# Designing an antibody Fv against a Bradyrhizobium acyltransferase

The target was an acyltransferase from Bradyrhizobium, possibly a single domain of the enzyme. The site considered here combined short helices, strands and the loops between them.

Target sequence: MVQANLGFLARAFLGRPTCTLAPGARLGWRARILNAGESSAHIRIGENSFVGGELFVFAHGGDIEIGSNCYIDVGARIWSGVSIKIGNDVTVGPNVNIFDNHTHPLRAAERHTQIRSIFTIGHPRQVELADRPVTIGDGVQIGAGAIILRGVEIGKNVTVTPGSIVSKSIMPSTDQIIRMM

Starting Fv: VH: DVQLQESGPSLVKPSQTLSLTCSVTGDSIKYHRWSWIRKFPGNRLEYMGFVSPLGNTFYNPSLKSRISITRDTSKNQYYLDLNSVTTEDTATYYCANRYYGYWGQGTLVTVSA VL: DIVLTQSPATLSVTPGNSVSLSCRASQSVYVYLHWYQQKSHESPRLLIKYANELQSGIPSRFSGSGSGTDFTLSINSVETEDFGMYFCQQGFNDNRTFGGGTKLEIK

Co-folded model of the target and the binder:
Amino acid sequence: MVQANLGFLARAFLGRPTCTLAPGARLGWRARILNAGESSAHIRIGENSFVGGELFVFAHGGDIEIGSNCYIDVGARIWSGVSIKIGNDVTVGPNVNIFDNHTHPLRAAERHTQIRSIFTIGHPRQVELADRPVTIGDGVQIGAGAIILRGVEIGKNVTVTPGSIVSKSIMPSTDQIIRMM
Amino acid sequence: DVQLQESGPSLVKPSQTLSLTCSVTGDSIKYHRWSWIRKFPGNRLEYMGFVSPLGNTFYNPSLKSRISITRDTSKNQYYLDLNSVTTEDTATYYCANRYYGYWGQGTLVTVSA
Amino acid sequence: DIVLTQSPATLSVTPGNSVSLSCRASQSVYVYLHWYQQKSHESPRLLIKYANELQSGIPSRFSGSGSGTDFTLSINSVETEDFGMYFCQQGFNDNRTFGGGTKLEIK
């Protein structure tokens, strides 16, 4: 349905803002901003943050806010149907998936292989009541390949082990995080 | 089922602020974009704006300096404030969520001295 | 602003016949075009979303087609409860403008 078989990257929405970049914010050359949300205000990137991955806001809803001094590595996917808020000083490793919706990582890979079809597949069949906000606290470090699932709140200064699947919220742990062994 | 209900005054004097409340049941307003739309005499519809899940707003440029859309997620309500109204603001006001296809019943607001 | 032009302004039809309503956008809205019905004394009701997706609970005699700038709402075998106003709305940008409407009335 939505833009069926059309090659729509962020640039395919010609004449439309894709995201809001605060001073010093940068997008990597492999970064992709896929904003079906229609306004640059739906994807905001804070001061001096770097995004090398993919930010996607679905047509049915979604907002992505990334704080200051963050690093979002290549291959990371941050896909929002309701809201994803990332605090300040957050590092997101390569190939991390952060989803506030029912998108399964395997299904995400299938949808991603046909970029033109993302906007066709991404529209809601019905508005899902199961979309739940994701919040990533200040100073969080997310190891490569980790998966953060819908409704998860990660407390500040938490380190998420590479490859982890985080399906439940994690409270702040300053002692454990500070050690970073 | 999701239900939306507008409430507020039916008569407002010119230069005053028109304030309306939309009460939502059957869903949480923090999960979607929630809109205000008005219908003028003569069946013309005007999209006024929305509030998004993180509290971001869009306002129709024709109303930008006069409109405010806010929400209270604890009450599951969102609000319209339209400042400095004139008789041209006489309309039926609807709250709506387009993803569910749900609209409130509408409330007629007349702006008259 | 994206202007939506609906035609005809009024369409008279005998129940049982089929009709098509047109909506043209001033620029491409891709598939972000929605159709609403509003009967006398009722709120608008979503019929079709994203150009051709039938909303849950809407009879299958309603269908939508088109993309880009030209869109059509079709009603196969019009029933007496179908008379009323029909509006298109674009969802391509945040200022979700409406067409001027088509009145469907009994012939």

All structures and binding effects were computed, not measured. Residues are numbered sequentially along each chain, not by an antibody scheme. Binder residues are labelled heavy or light, and unlabelled residues belong to the target. Each step mutated the incumbent, the best design so far, beginning with an Fv that could not be placed reliably on the target.

## Step 1: light Y30R

Predicted binding strength for the light Y30R variant was lower than for the incumbent. The mutation put a flexible cation in place of an aromatic ring in CDR-L1. Neither design had a dependable pose, so no contacts could explain the result, and the starting Fv stayed.

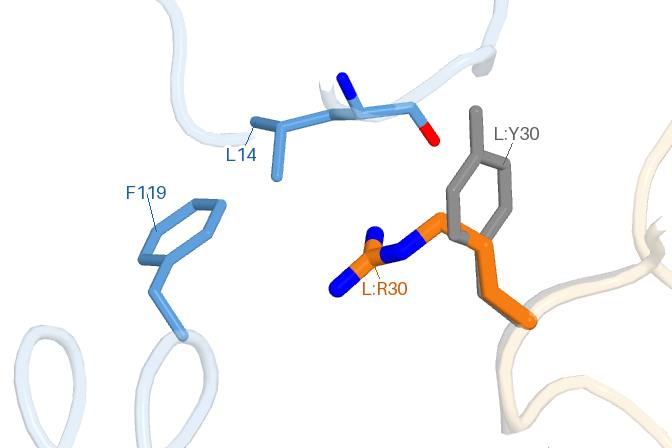
Light Y30R is superposed near L14 and F119, with the old side chain gray, the new one orange and target residues blue. Throughout, dashed lines are the polar contacts of just the one model drawn; the text follows the consensus of the predictions, so the two can differ.

## Step 2: heavy Y99F

With heavy Y99F, the complex was expected to be more stable. The Fv now took a defined position, with this CDR-H3 phenylalanine against A59, H60 and G122. Only a hydroxyl had been removed, which suggested that it had been hard to accommodate at the ring's tip. The mutation was carried forward.

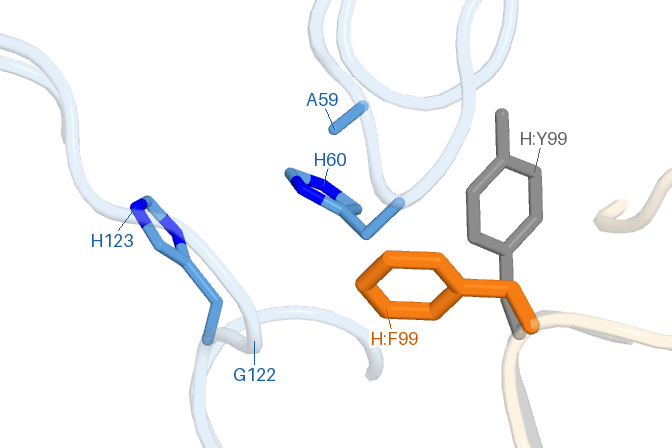
Heavy Y99F is superposed near A59, H60, G122 and H123.

## Step 3: light Y30R + light E53M

The computed change for light Y30R + light E53M was an increase in binding. Light Y30 had rested on L14, whereas the arginine hydrogen-bonded to the backbone of R11, A12 and L14, a role suited to its several donors. In CDR-L2, light E53 had only grazed N5, while the nonpolar methionine lay against T120 and I121. Elsewhere, heavy D27 gained a salt bridge to R125.

Both mutations were kept. Neither could be credited alone, since step 1 had tested the arginine in a different background.

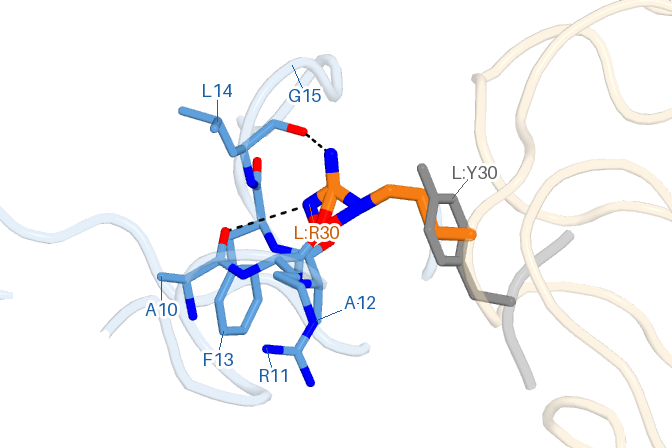
Light Y30R is shown with the target segment from A10 to G15.

## Step 4: heavy Y102I

The heavy Y102I variant was modelled as a weaker binder than the incumbent. The CDR-H3 tyrosine had merely brushed R125, and isoleucine made no lasting contact. However, heavy D27 lost its salt bridge, and heavy R33 lost hydrogen bonds to the backbone of F58 and G61. The tyrosine, which was retained, may have supported the interface indirectly.

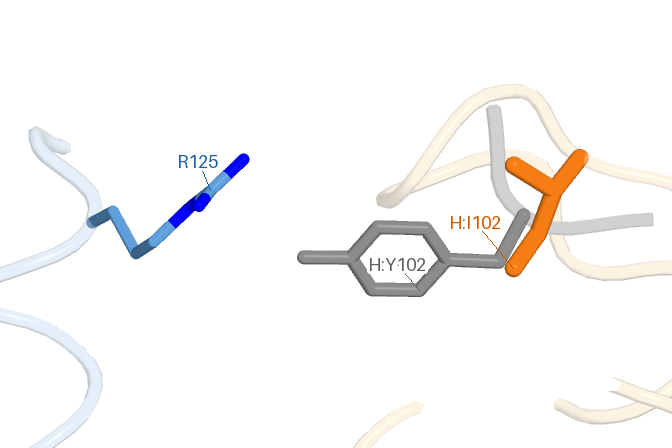
Heavy Y102I is shown near R125.

## Step 5: light Y32F

Light Y32F was probably neutral for predicted binding. The CDR-L1 tyrosine had hydrogen-bonded to R16 and the A12 backbone. Phenylalanine gave up those bonds but still lay against R16 and F119, and added F13 and E38, so packing may have compensated. The heavy D27 salt bridge also disappeared, suggesting that its loss alone did not explain step 4. The incumbent stood.

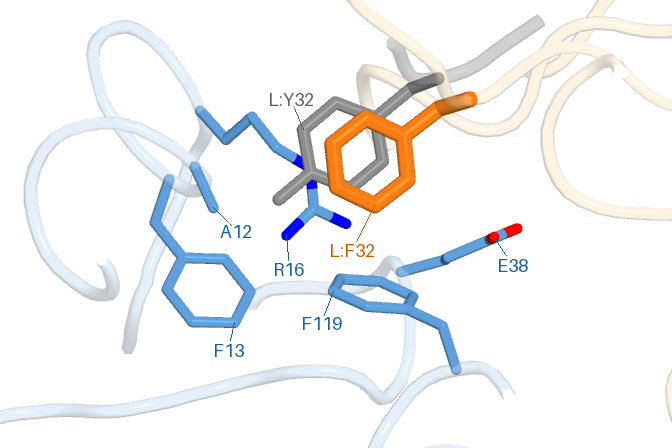
Light Y32F is shown among A12, F13, R16, E38 and F119.

## Step 6: heavy F99L + light F92L

With heavy F99L + light F92L, binding was predicted to be far poorer. Heavy F99 had covered A59 and H60, while light F92 in CDR-L3 had lain against G15 and R16. With branched leucines replacing both flat rings, no reliable pose remained. The damage could not be assigned to either mutation, and both were discarded.

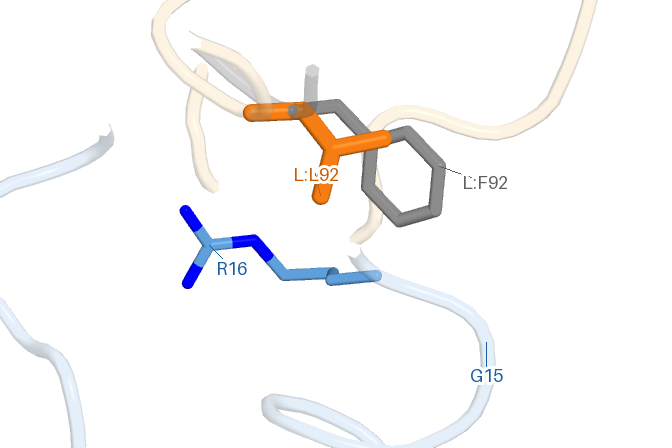
Light F92L is superposed near G15 and R16.

## Step 7: light F92G

Modelled binding strength for light F92G was higher than for the incumbent. Glycine gave up the packing on G15 and R16 and a backbone hydrogen bond to R16, making no persistent contact itself. The gains lay elsewhere: light V31 settled against R11 and A12, and light Y50 against F8.

Removing the side chain, or freeing the backbone, may have let neighbouring loops sit better on this target helix. The mutation was carried forward.

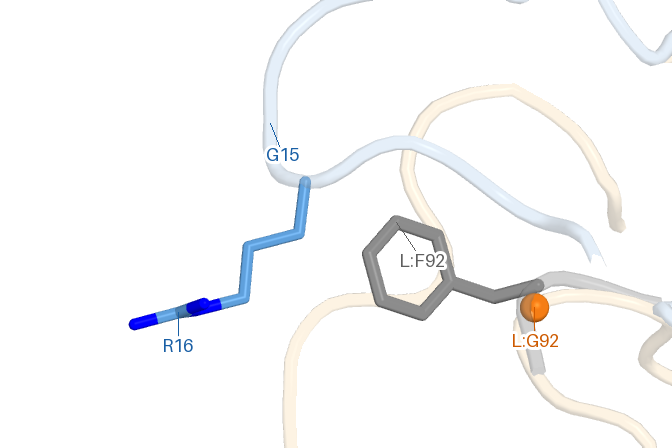
Light F92G is shown with G15 and R16.

## Step 8: heavy N56D

Once the binder acquired heavy N56D, the computed complex was far less stable. The CDR-H2 asparagine had touched and hydrogen-bonded to R44, but the variant could not be placed with confidence. Although aspartate might seem a natural partner for arginine, D63 and E65 lay nearby and may have repelled it. Asparagine stayed.

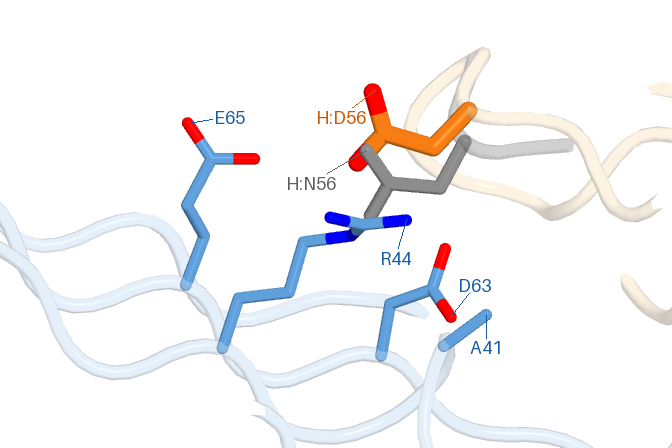
Heavy N56D is superposed near A41, R44, D63 and E65.

## Step 9: heavy F50W + heavy F99N

Essentially no binding change was predicted for heavy F50W + heavy F99N. The larger tryptophan kept the contacts with S39 and H42 and added A41. Asparagine lost A59 but still touched H60 and hydrogen-bonded to its backbone. A ring at heavy position 99 was therefore dispensable in this pairing, though opposing effects might have cancelled. Neither mutation was adopted.

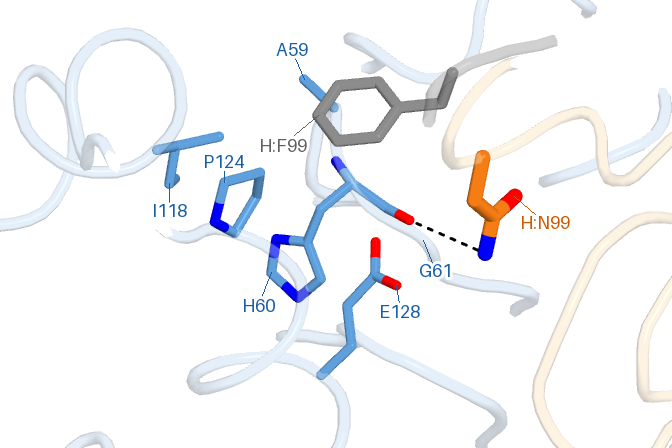
Heavy F99N is shown with target residues including A59, H60 and G61.

## Step 10: heavy S52Y

The heavy S52Y variant was predicted to be a much weaker binder than the incumbent. The small CDR-H2 serine had hydrogen-bonded to D63, and with tyrosine the Fv had no trustworthy pose. Tyrosine carries its hydroxyl much farther from the backbone, so it probably overshot that partner and crowded the interface. Serine was retained.

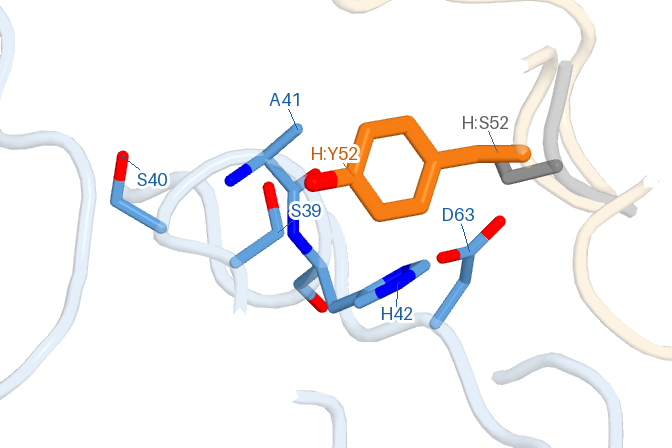
Heavy S52Y is superposed near S39, S40, A41, H42 and D63.

## Step 11: light Y50R

The predictions marked light Y50R as probably neutral. The CDR-L2 tyrosine had lain against the nonpolar F8, A59 and F119, whereas arginine touched T120 and hydrogen-bonded to its backbone. Heavy R98 lost its salt bridge to E38, while heavy F50 and heavy L54 gained packing. These exchanges may have balanced, and the incumbent remained.

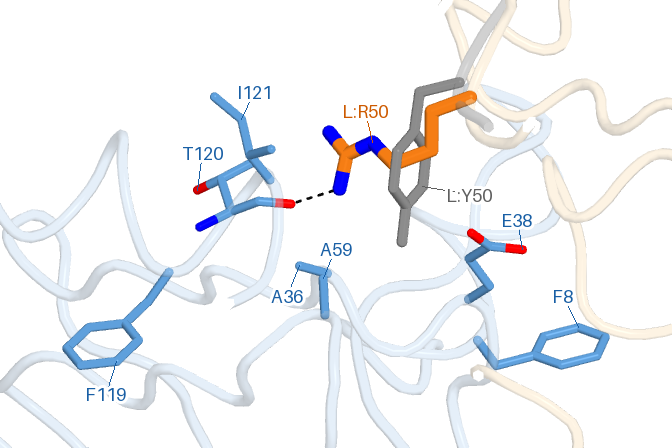
Light Y50R is shown with target residues including F8, A59, F119 and T120.

## Step 12: heavy R98K

With heavy R98K, binding was expected to be far poorer. Lysine preserved the charge in CDR-H3 but not the salt bridge to E38, and only skimmed H60 and E128. The heavy D27 salt bridge and the bond from light R30 to A12 also went.

Steps 9 and 11 had lost the E38 bridge without penalty, so that contact alone did not explain the drop. Arginine's broad guanidinium group may also have helped organize its surroundings. The mutation was rejected.

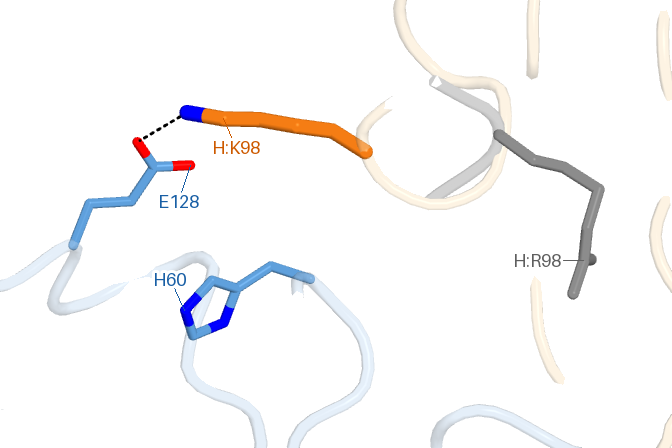
Heavy R98K is superposed near H60 and E128.

## Step 13: heavy R33K + heavy Y100F

The computed effect of heavy R33K + heavy Y100F was a large decrease in binding. In CDR-H1, heavy R33 had hydrogen-bonded to H42 and the backbone of F58, A59, G61 and G62. Lysine still touched H42 but bonded instead to the G37 backbone. Heavy Y100 had lain against H60, R125 and E128 and hydrogen-bonded to E128, while phenylalanine held no stable contact.

Both mutations reduced hydrogen-bonding capacity, and either or both could have been responsible. Neither was kept.

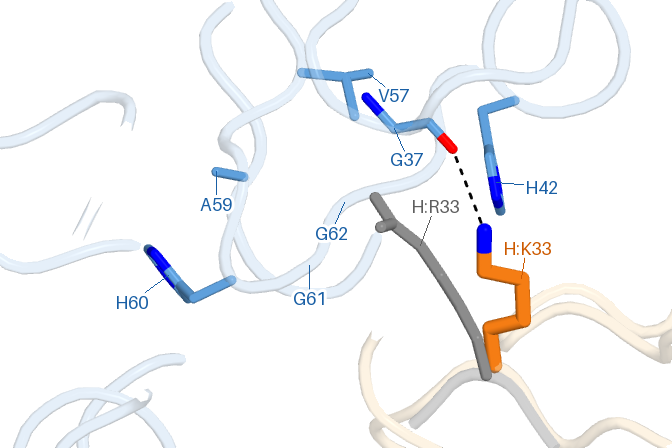
Heavy R33K is shown with target residues including G37, H42 and A59 through G62.

## Step 14: heavy L54Y

Predicted binding strength for heavy L54Y was far lower than for the incumbent. The CDR-H2 leucine had fitted against D63 and S83, with its backbone hydrogen-bonded to D63. The variant had no dependable pose, perhaps because the longer, rigid side chain displaced the loop. Leucine stayed.

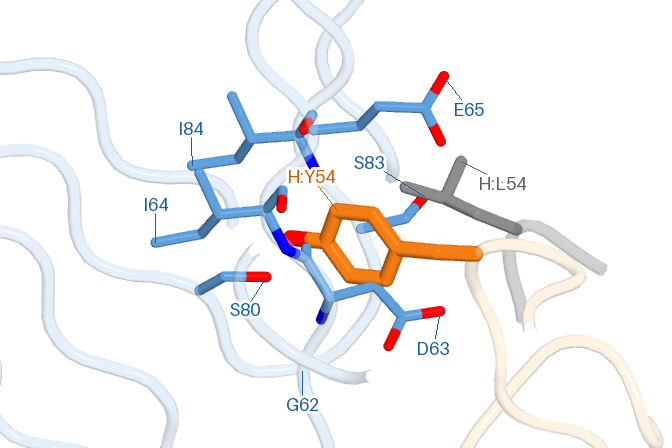
Heavy L54Y is superposed near target residues including D63, E65 and S83.

## The resulting design

The best design came from step 7 and carried heavy Y99F + light Y30R + light E53M + light F92G. It was predicted to bind far better than the starting Fv, although its modelled interface was only moderately certain.

Final Fv: VH: DVQLQESGPSLVKPSQTLSLTCSVTGDSIKYHRWSWIRKFPGNRLEYMGFVSPLGNTFYNPSLKSRISITRDTSKNQYYLDLNSVTTEDTATYYCANRFYGYWGQGTLVTVSA VL: DIVLTQSPATLSVTPGNSVSLSCRASQSVRVYLHWYQQKSHESPRLLIKYANMLQSGIPSRFSGSGSGTDFTLSINSVETEDFGMYFCQQGGNDNRTFGGGTKLEIK

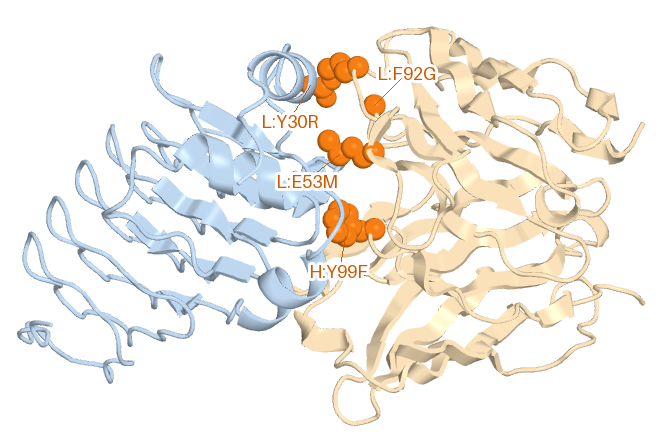
The final complex is shown with the target pale blue, the binder pale orange and side chains that differ from the start as orange spheres.

## What this target wants from a binder

In the heavy chain, the predictions favored hydrogen-bond donors with reach: heavy R33 facing H42 and the backbone around G61, heavy R98 near E38, and heavy Y100 beside E128. Of these, only heavy R98 was tested alone. Against A59 and H60, heavy position 99 favored phenylalanine over tyrosine, with asparagine tolerated alongside heavy F50W. Around D63 and R44, the preference was for a small heavy S52, an aliphatic heavy L54 and an uncharged heavy N56.

In the light chain, the predictions favored glycine at position 92, and the pairing of light R30 on exposed target backbone with light M53 against F8, F119 and T120. Light positions 32 and 50 were more permissive, accepting phenylalanine and arginine respectively.

The predictions argued against tyrosine at heavy 52 or 54, aspartate at heavy 56, lysine at heavy 98 and isoleucine at heavy 102. They also disfavored heavy F99L + light F92L and heavy R33K + heavy Y100F. At this site, preserving a residue's charge or hydrophobicity was often not enough to preserve predicted binding.